Student: Which surface does this nanobody cover on its target, a TusA family sulfurtransferase from an Anaerolineae bacterium?

Target: MANIEITFEKIWETDTWYDAGDKGCAEGPIQEIAAIMRELGPGQTLEIHATDPTVRIDLPAWARLTGHEVVEEREHHYLLRRGDF

Starting nanobody: QVQLQESGGGLEQAGDSLRLSCAASGLLFRYNDFGWFRQAPGKEREFVAYISANGDDTYYTNSVKGRFTISRDNAKNTVYLQMNSLKPEDTAVYYCARLNRGRYVDEPEEYNYWGQGTQVTVSS

A model of the two together, with the target as the first chain:
Amino acid sequence: MANIEITFEKIWETDTWYDAGDKGCAEGPIQEIAAIMRELGPGQTLEIHATDPTVRIDLPAWARLTGHEVVEEREHHYLLRRGDF
Amino acid sequence: QVQLQESGGGLEQAGDSLRLSCAASGLLFRYNDFGWFRQAPGKEREFVAYISANGDDTYYTNSVKGRFTISRDNAKNTVYLQMNSLKPEDTAVYYCARLNRGRYVDEPEEYNYWGQGTQVTVSS
């Protein structure tokens, strides 16, 4: 039985993971997320943990504008996939 | 493709120190968590240490606390295990691994890329 738990579960099999904590996208996380997405190959994935409620609106909007996709949202977790460009 | 390569293993005497290295390629190193595991002959692979992507969170199995230190160097894409005060029971093949998913970092099944391992042997 496991007995060593990290603070926030990684719930998907993704290429990268990023914790935005309780910050909104404009407070720095979107710059970090953009940098990660530029380093990923097409179709590769990033799991994001973010508790600020504005992220639910801002992150999908940003993904659409930049050609990426929020594939799934669960609670405070977002599965982001790099566009094919 | 992701590759992890351990190095630094060897034959040591009890009380000696040794530093293991795990060089990573084919992934975005600074955005990934890593662990060290070890496997003695006839035993299951057991957790040794974990380090988070930003380096702020580290965990150790009880038998190595105070003796081993996990660290990372993002400029070199390398994870380290500093092993002090070695004991014969530390004899094992040591593996580094990249955390895939889940929340229990001491579970080998939560890791999806593994190095080939480096042998550490500690004699009395």

Tutor: Numbering each chain sequentially, it covers the target's N-terminal stretch, the strand around T16, and a nearby helix. The binder's CDR3 runs along target I4 to E13, while CDR1 meets T16, I36, E39 and L40. All structures and binding outcomes here are computed by a model, not measured.

Student: Rank the binder mutation G to P at position 102 against the starting design, our running best. Which binds more strongly?

Tutor: The running best is predicted to be far stronger. G102 in CDR3 makes a backbone hydrogen bond with target K10, and the variant has no reliable pose. Proline lacks an amide hydrogen and restricts the backbone, and either could disrupt that pairing.

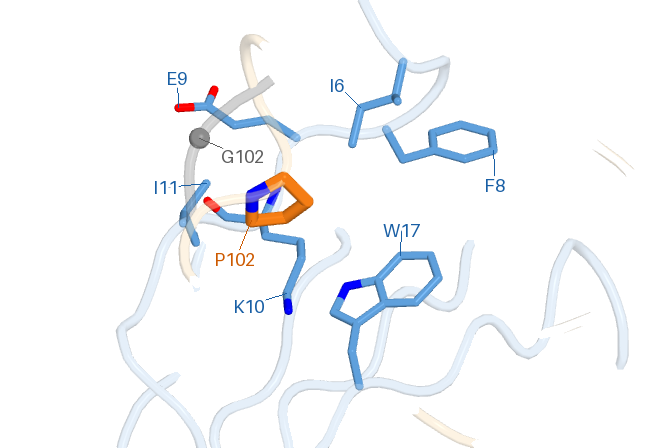
G to P at position 102, overlaid on the earlier pose near target E9 and K10, with the old side chain gray, the new one orange and target residues blue. Dashes in these pictures mark polar contacts in a single prediction; the description keeps to bonds found in a majority of the models.

Student: How does E to R at position 107 stack up?

Tutor: Ahead in predicted binding, so it carries forward. This CDR3 glutamate has no lasting target contact, whereas arginine hydrogen-bonds to target N3. Positive charge may also suit this acidic target.

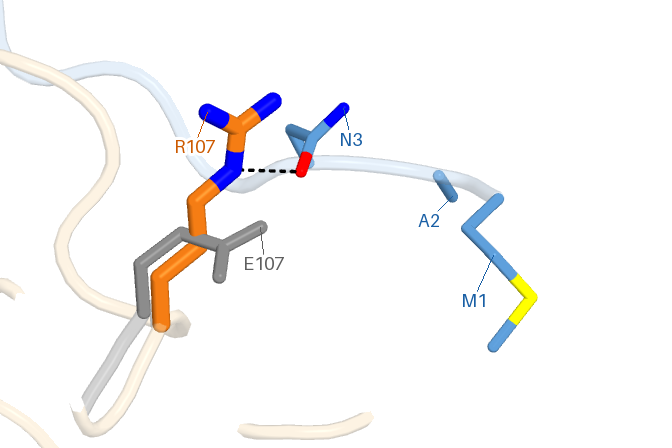
E to R at position 107, beside target M1, A2 and N3.

Student: I only have budget for improvements. Does L to K at position 28 qualify?

Tutor: It doesn't; predicted binding falls sharply. L28 in CDR1 rests against target T16, E39 and L40. Lysine still reaches T16 and L40 and hydrogen-bonds to the E39 backbone, but a charged group probably suits this partly greasy patch poorly.

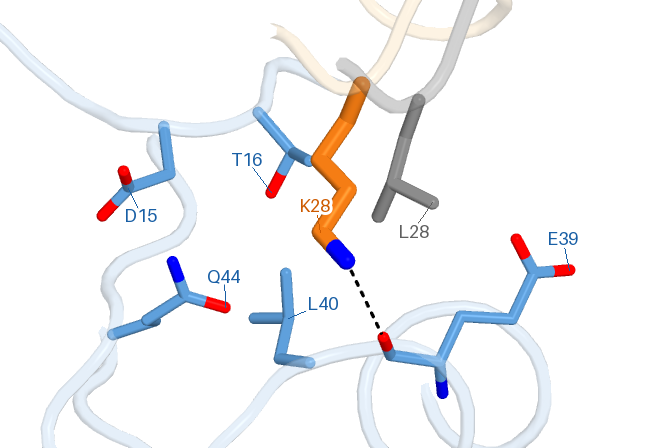
L to K at position 28, near target T16, E39 and L40.

Student: Which is stronger, L to T at position 28 or the running best?

Tutor: The running best, by a wide predicted margin. Threonine touches only target E39, and binder Y31 loses its backbone hydrogen bond with target W17. Together with lysine, this suggests the site needs both reach and hydrophobicity.

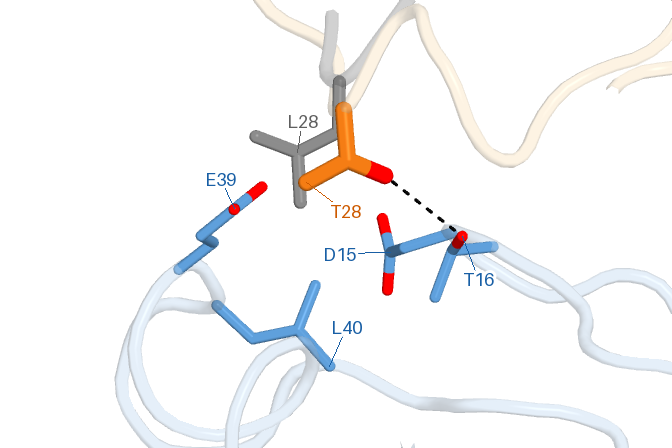
L to T at position 28, near target T16, E39 and L40.

Student: Where does N to W at position 100 stand?

Tutor: Far behind in the predictions. N100 in CDR3 lies against target E13, and with tryptophan the model finds no convincing arrangement. The large ring may not fit this polar spot.

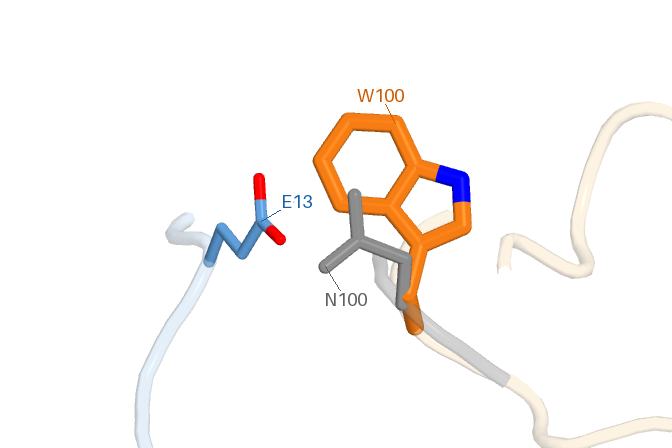
N to W at position 100, beside target E13.

Student: Is R to S at position 98, with G to E at position 102, worth my budget?

Tutor: No; expected binding drops steeply. Binder R98 hydrogen-bonds to the target's T14 backbone, and G102 pairs with K10. The variant's pose is uncertain, so I can't divide the blame.

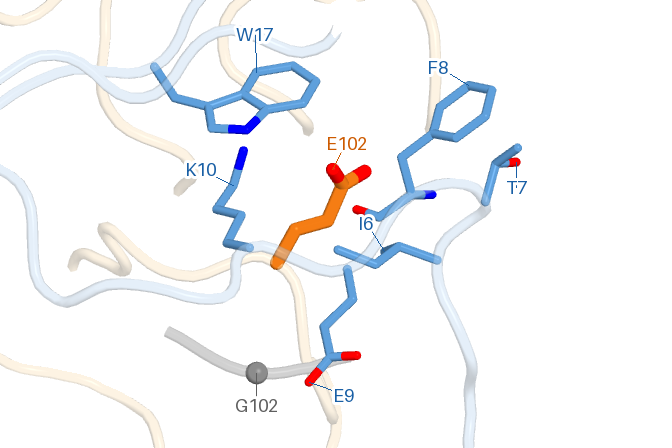
G to E at position 102, overlaid on the earlier pose near target E9 and K10.

Student: Rank D to L at position 33, with R to K at position 103, against the running best.

Tutor: The variant is predicted to be far stronger, and both mutations carry forward. In CDR1, D33's salt bridge with target K10 gives way to leucine packing against K10 and W17. In CDR3, lysine keeps arginine's contacts with target E5 and E9, including the E5 salt bridge, and its backbone bond with I6. Binder N100 gains a hydrogen bond to K10, though R98 now sits near that like charge. The new hydrophobic contact could explain the gain, but the pair doesn't isolate it.

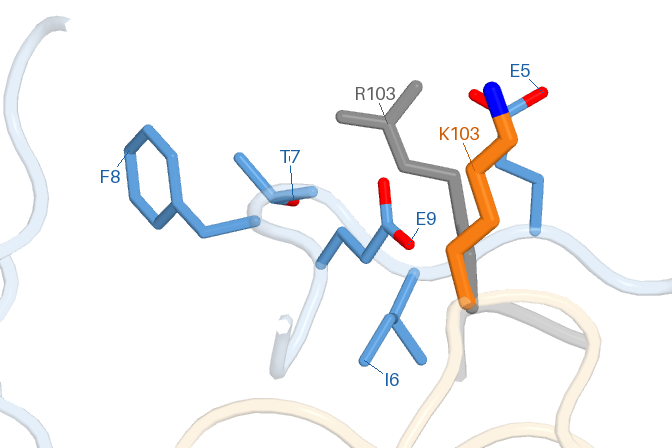
R to K at position 103, near target E5, I6 and E9.

Student: How does L to N at position 33, with K to R at position 103, compare?

Tutor: Well behind in modelled binding. Asparagine only grazes target K10 and W17. Arginine forms its salt bridge with target E9 instead of E5, and binder Y31 loses its packing against target E32. Either mutation could be responsible.

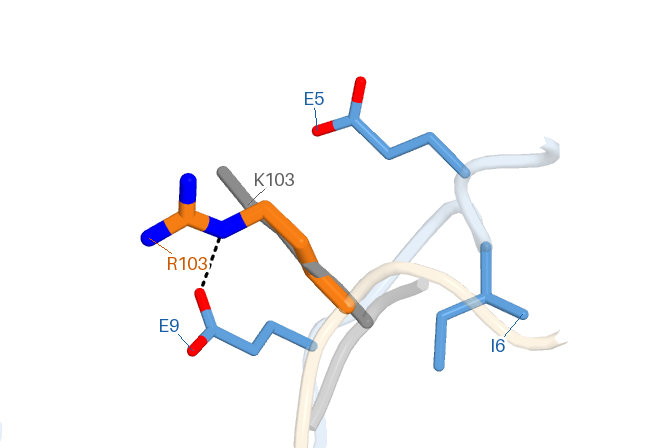
K to R at position 103, near target E5, I6 and E9.

Student: Does L to N at position 33 qualify on its own?

Tutor: It doesn't; predicted binding again falls sharply, so this mutation alone is enough for a large loss. Contact with target K10 and W17 nearly vanishes. I infer that leucine covers the tryptophan ring and lysine's carbon chain better than polar asparagine or aspartate does.

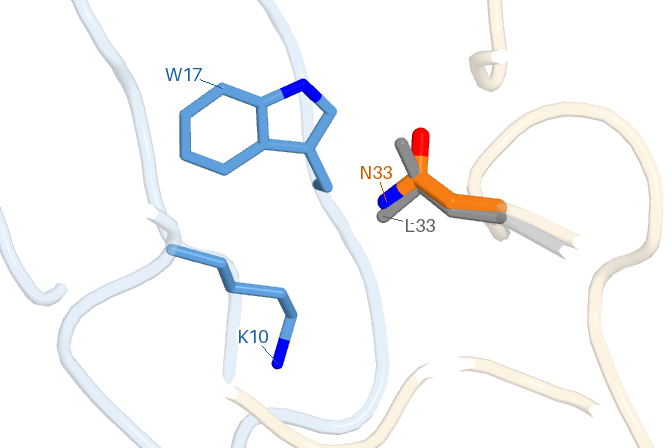
L to N at position 33, beside target K10 and W17.

Student: Which wins, the running best or L to Y at position 28 with G to S at position 102?

Tutor: The running best is predicted to bind much more strongly. Without a dependable pose, neither L28's contacts with target T16, E39 and L40 nor G102's bond with K10 can be traced in the variant. Both positions have proved sensitive, so either may be at fault.

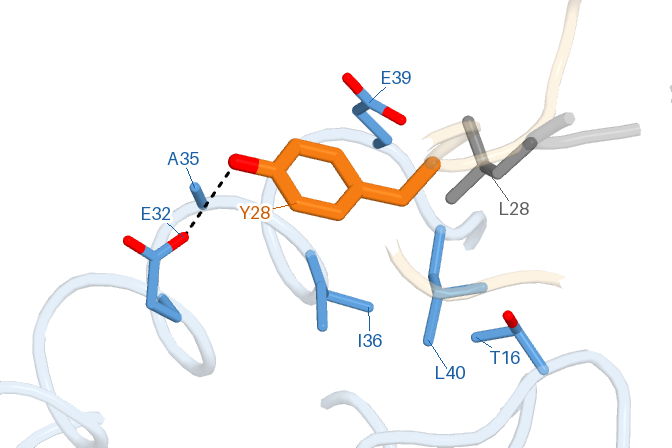
L to Y at position 28, near target T16, E39 and L40.

Student: How does Y to L at position 31 stack up?

Tutor: Far behind, by prediction. Y31 in CDR1 lies against target T16, E32 and I36, hydrogen-bonds to E32, and pairs its backbone with W17. The leucine variant has no settled pose, plausibly because it lacks both the broad ring and the hydroxyl.

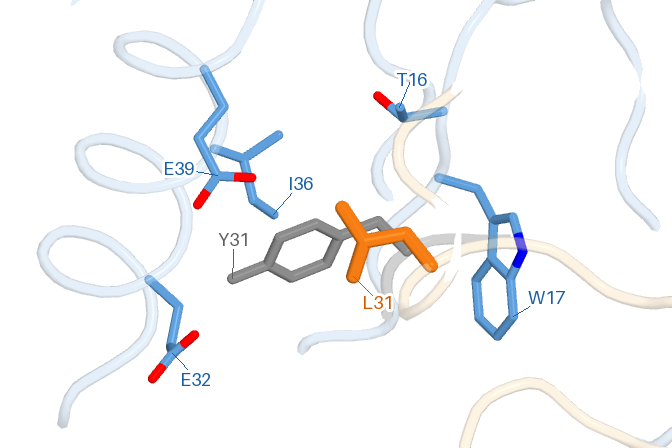
Y to L at position 31, near target T16, W17, E32 and I36.

Student: Would G to N at position 102 earn a place in my budget?

Tutor: No; computed binding goes down heavily, and the pose is unreliable. Asparagine has the amide hydrogen that proline lacks, so that alone doesn't secure the pairing with target K10. There may be too little room for a side chain.

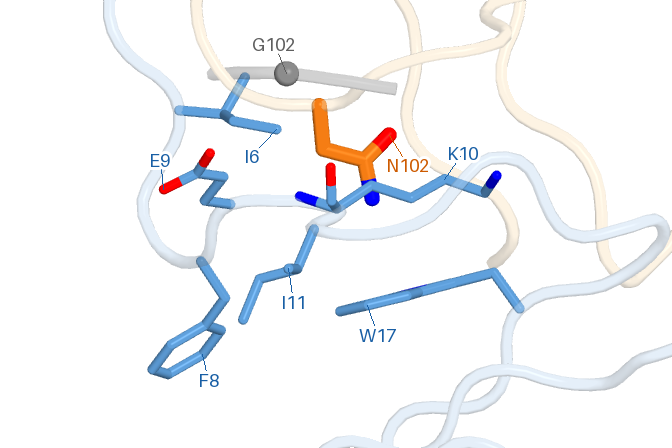
G to N at position 102, overlaid on the earlier pose near target E9, K10 and I11.

Student: Rank R to H at position 101, with K to S at position 103.

Tutor: The running best is expected to be far stronger. Binder R101 lies against target E13, and K103 forms the E5 salt bridge. The variant cannot be placed with confidence. Losing two positive charges beside glutamates may explain this, though their effects aren't separable.

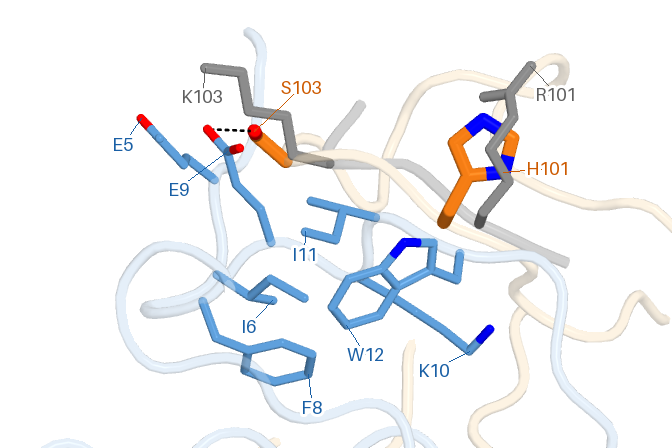
R to H at position 101 and K to S at position 103, near target E5, E9, K10 and W12.

Student: Where does Y to H at position 104 land?

Tutor: Behind in predicted binding. Both rings at this CDR3 position touch target N3 and E5, but with histidine, binder K103 loses its E5 salt bridge and Y31 its packing against E32. Tyrosine may steady the loop, though the local contacts don't show how.

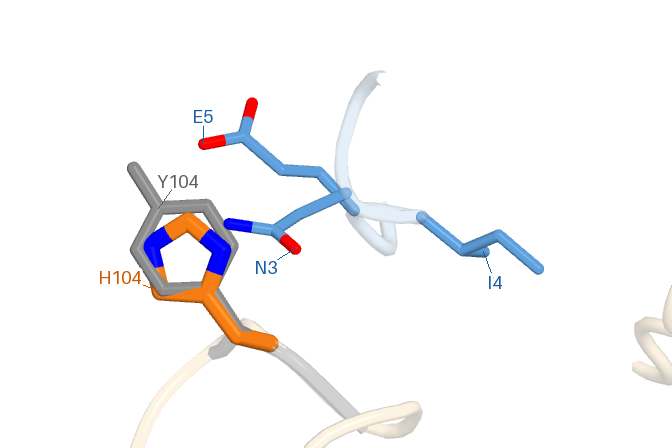
Y to H at position 104, beside target N3, I4 and E5.

Student: Does Y to P at position 59 qualify?

Tutor: It qualifies; predicted binding goes up, and proline carries forward. In CDR2, tyrosine touches target I4 and I6, while proline touches only I4. However, binder D57 gains a hydrogen bond to the target's T7 backbone, so proline may help position that neighbour.

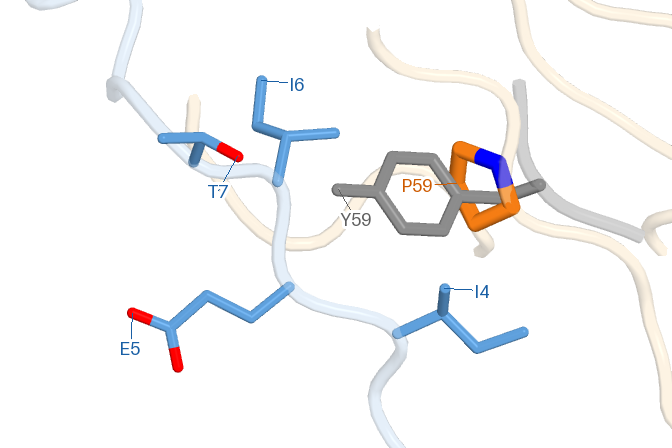
Y to P at position 59, near target I4, I6 and T7.

Student: Which binds more strongly, G to R at position 102 or the running best?

Tutor: The running best, by a large computed margin. Arginine yields no trustworthy pose in place of glycine's pairing with target K10. Every substitution here, alone or paired, fares badly, which suggests tight space or a backbone shape that needs glycine.

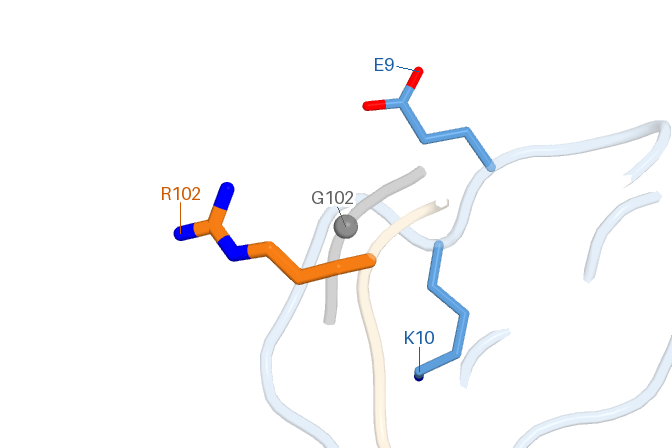
G to R at position 102, beside target E9 and K10.

Student: How does N to S at position 32, with P to Y at position 59, stack up?

Tutor: Far behind in the predictions, with no clear pose. N32 in CDR1 hydrogen-bonds to the target's D15 backbone, and P59 touches I4. The previous running best docks with Y59 and differs from this variant only at 32, so suspicion falls on serine, perhaps too short to reach D15.

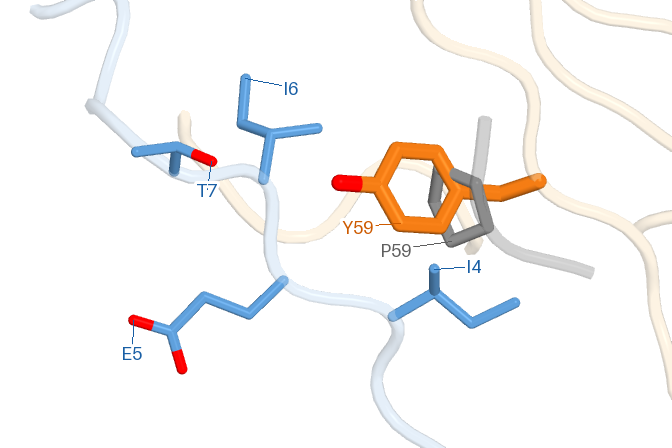
P to Y at position 59, near target I4, I6 and T7.

Student: Which design is best overall?

Tutor: The one carrying D to L at position 33, Y to P at position 59, R to K at position 103 and E to R at position 107. It is predicted to bind far better than the start, with a confidently modelled interface.

Final nanobody: QVQLQESGGGLEQAGDSLRLSCAASGLLFRYNLFGWFRQAPGKEREFVAYISANGDDTPYTNSVKGRFTISRDNAKNTVYLQMNSLKPEDTAVYYCARLNRGKYVDRPEEYNYWGQGTQVTVSS

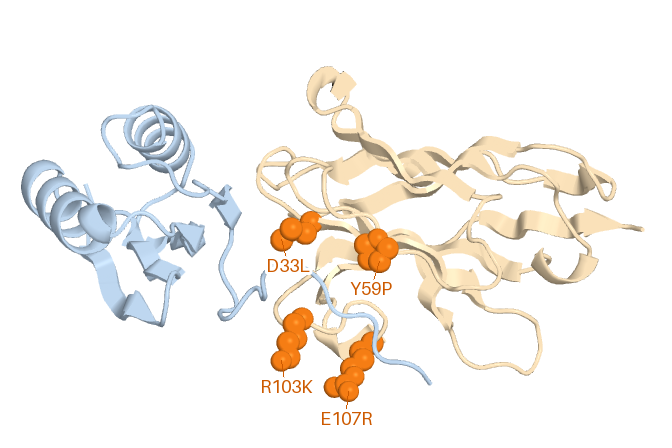
The final complex, with the target pale blue, the binder pale orange and the changed side chains as orange spheres.

Student: So what does this target want from a binder?

Tutor: The predictions favor a CDR3 that pairs its backbone with target I4, I6 and K10, through binder V105, K103 and G102. They favor N100 by target E13, Y104 by E5 and arginine at 107 reaching N3. Positive side chains at 101 and 103 look suitable, though they are only tested alongside other mutations.

In CDR1, they favor leucine at 28 against target T16 and L40, leucine at 33 against K10 and W17, tyrosine at 31 against E32 and I36, and probably asparagine at 32. In CDR2, they favor proline at 59 beside target I4. They argue against replacing G102, putting polar or charged residues at 28 or 33, adding a bulky ring at 100, or giving up the tyrosines at 31 and 104.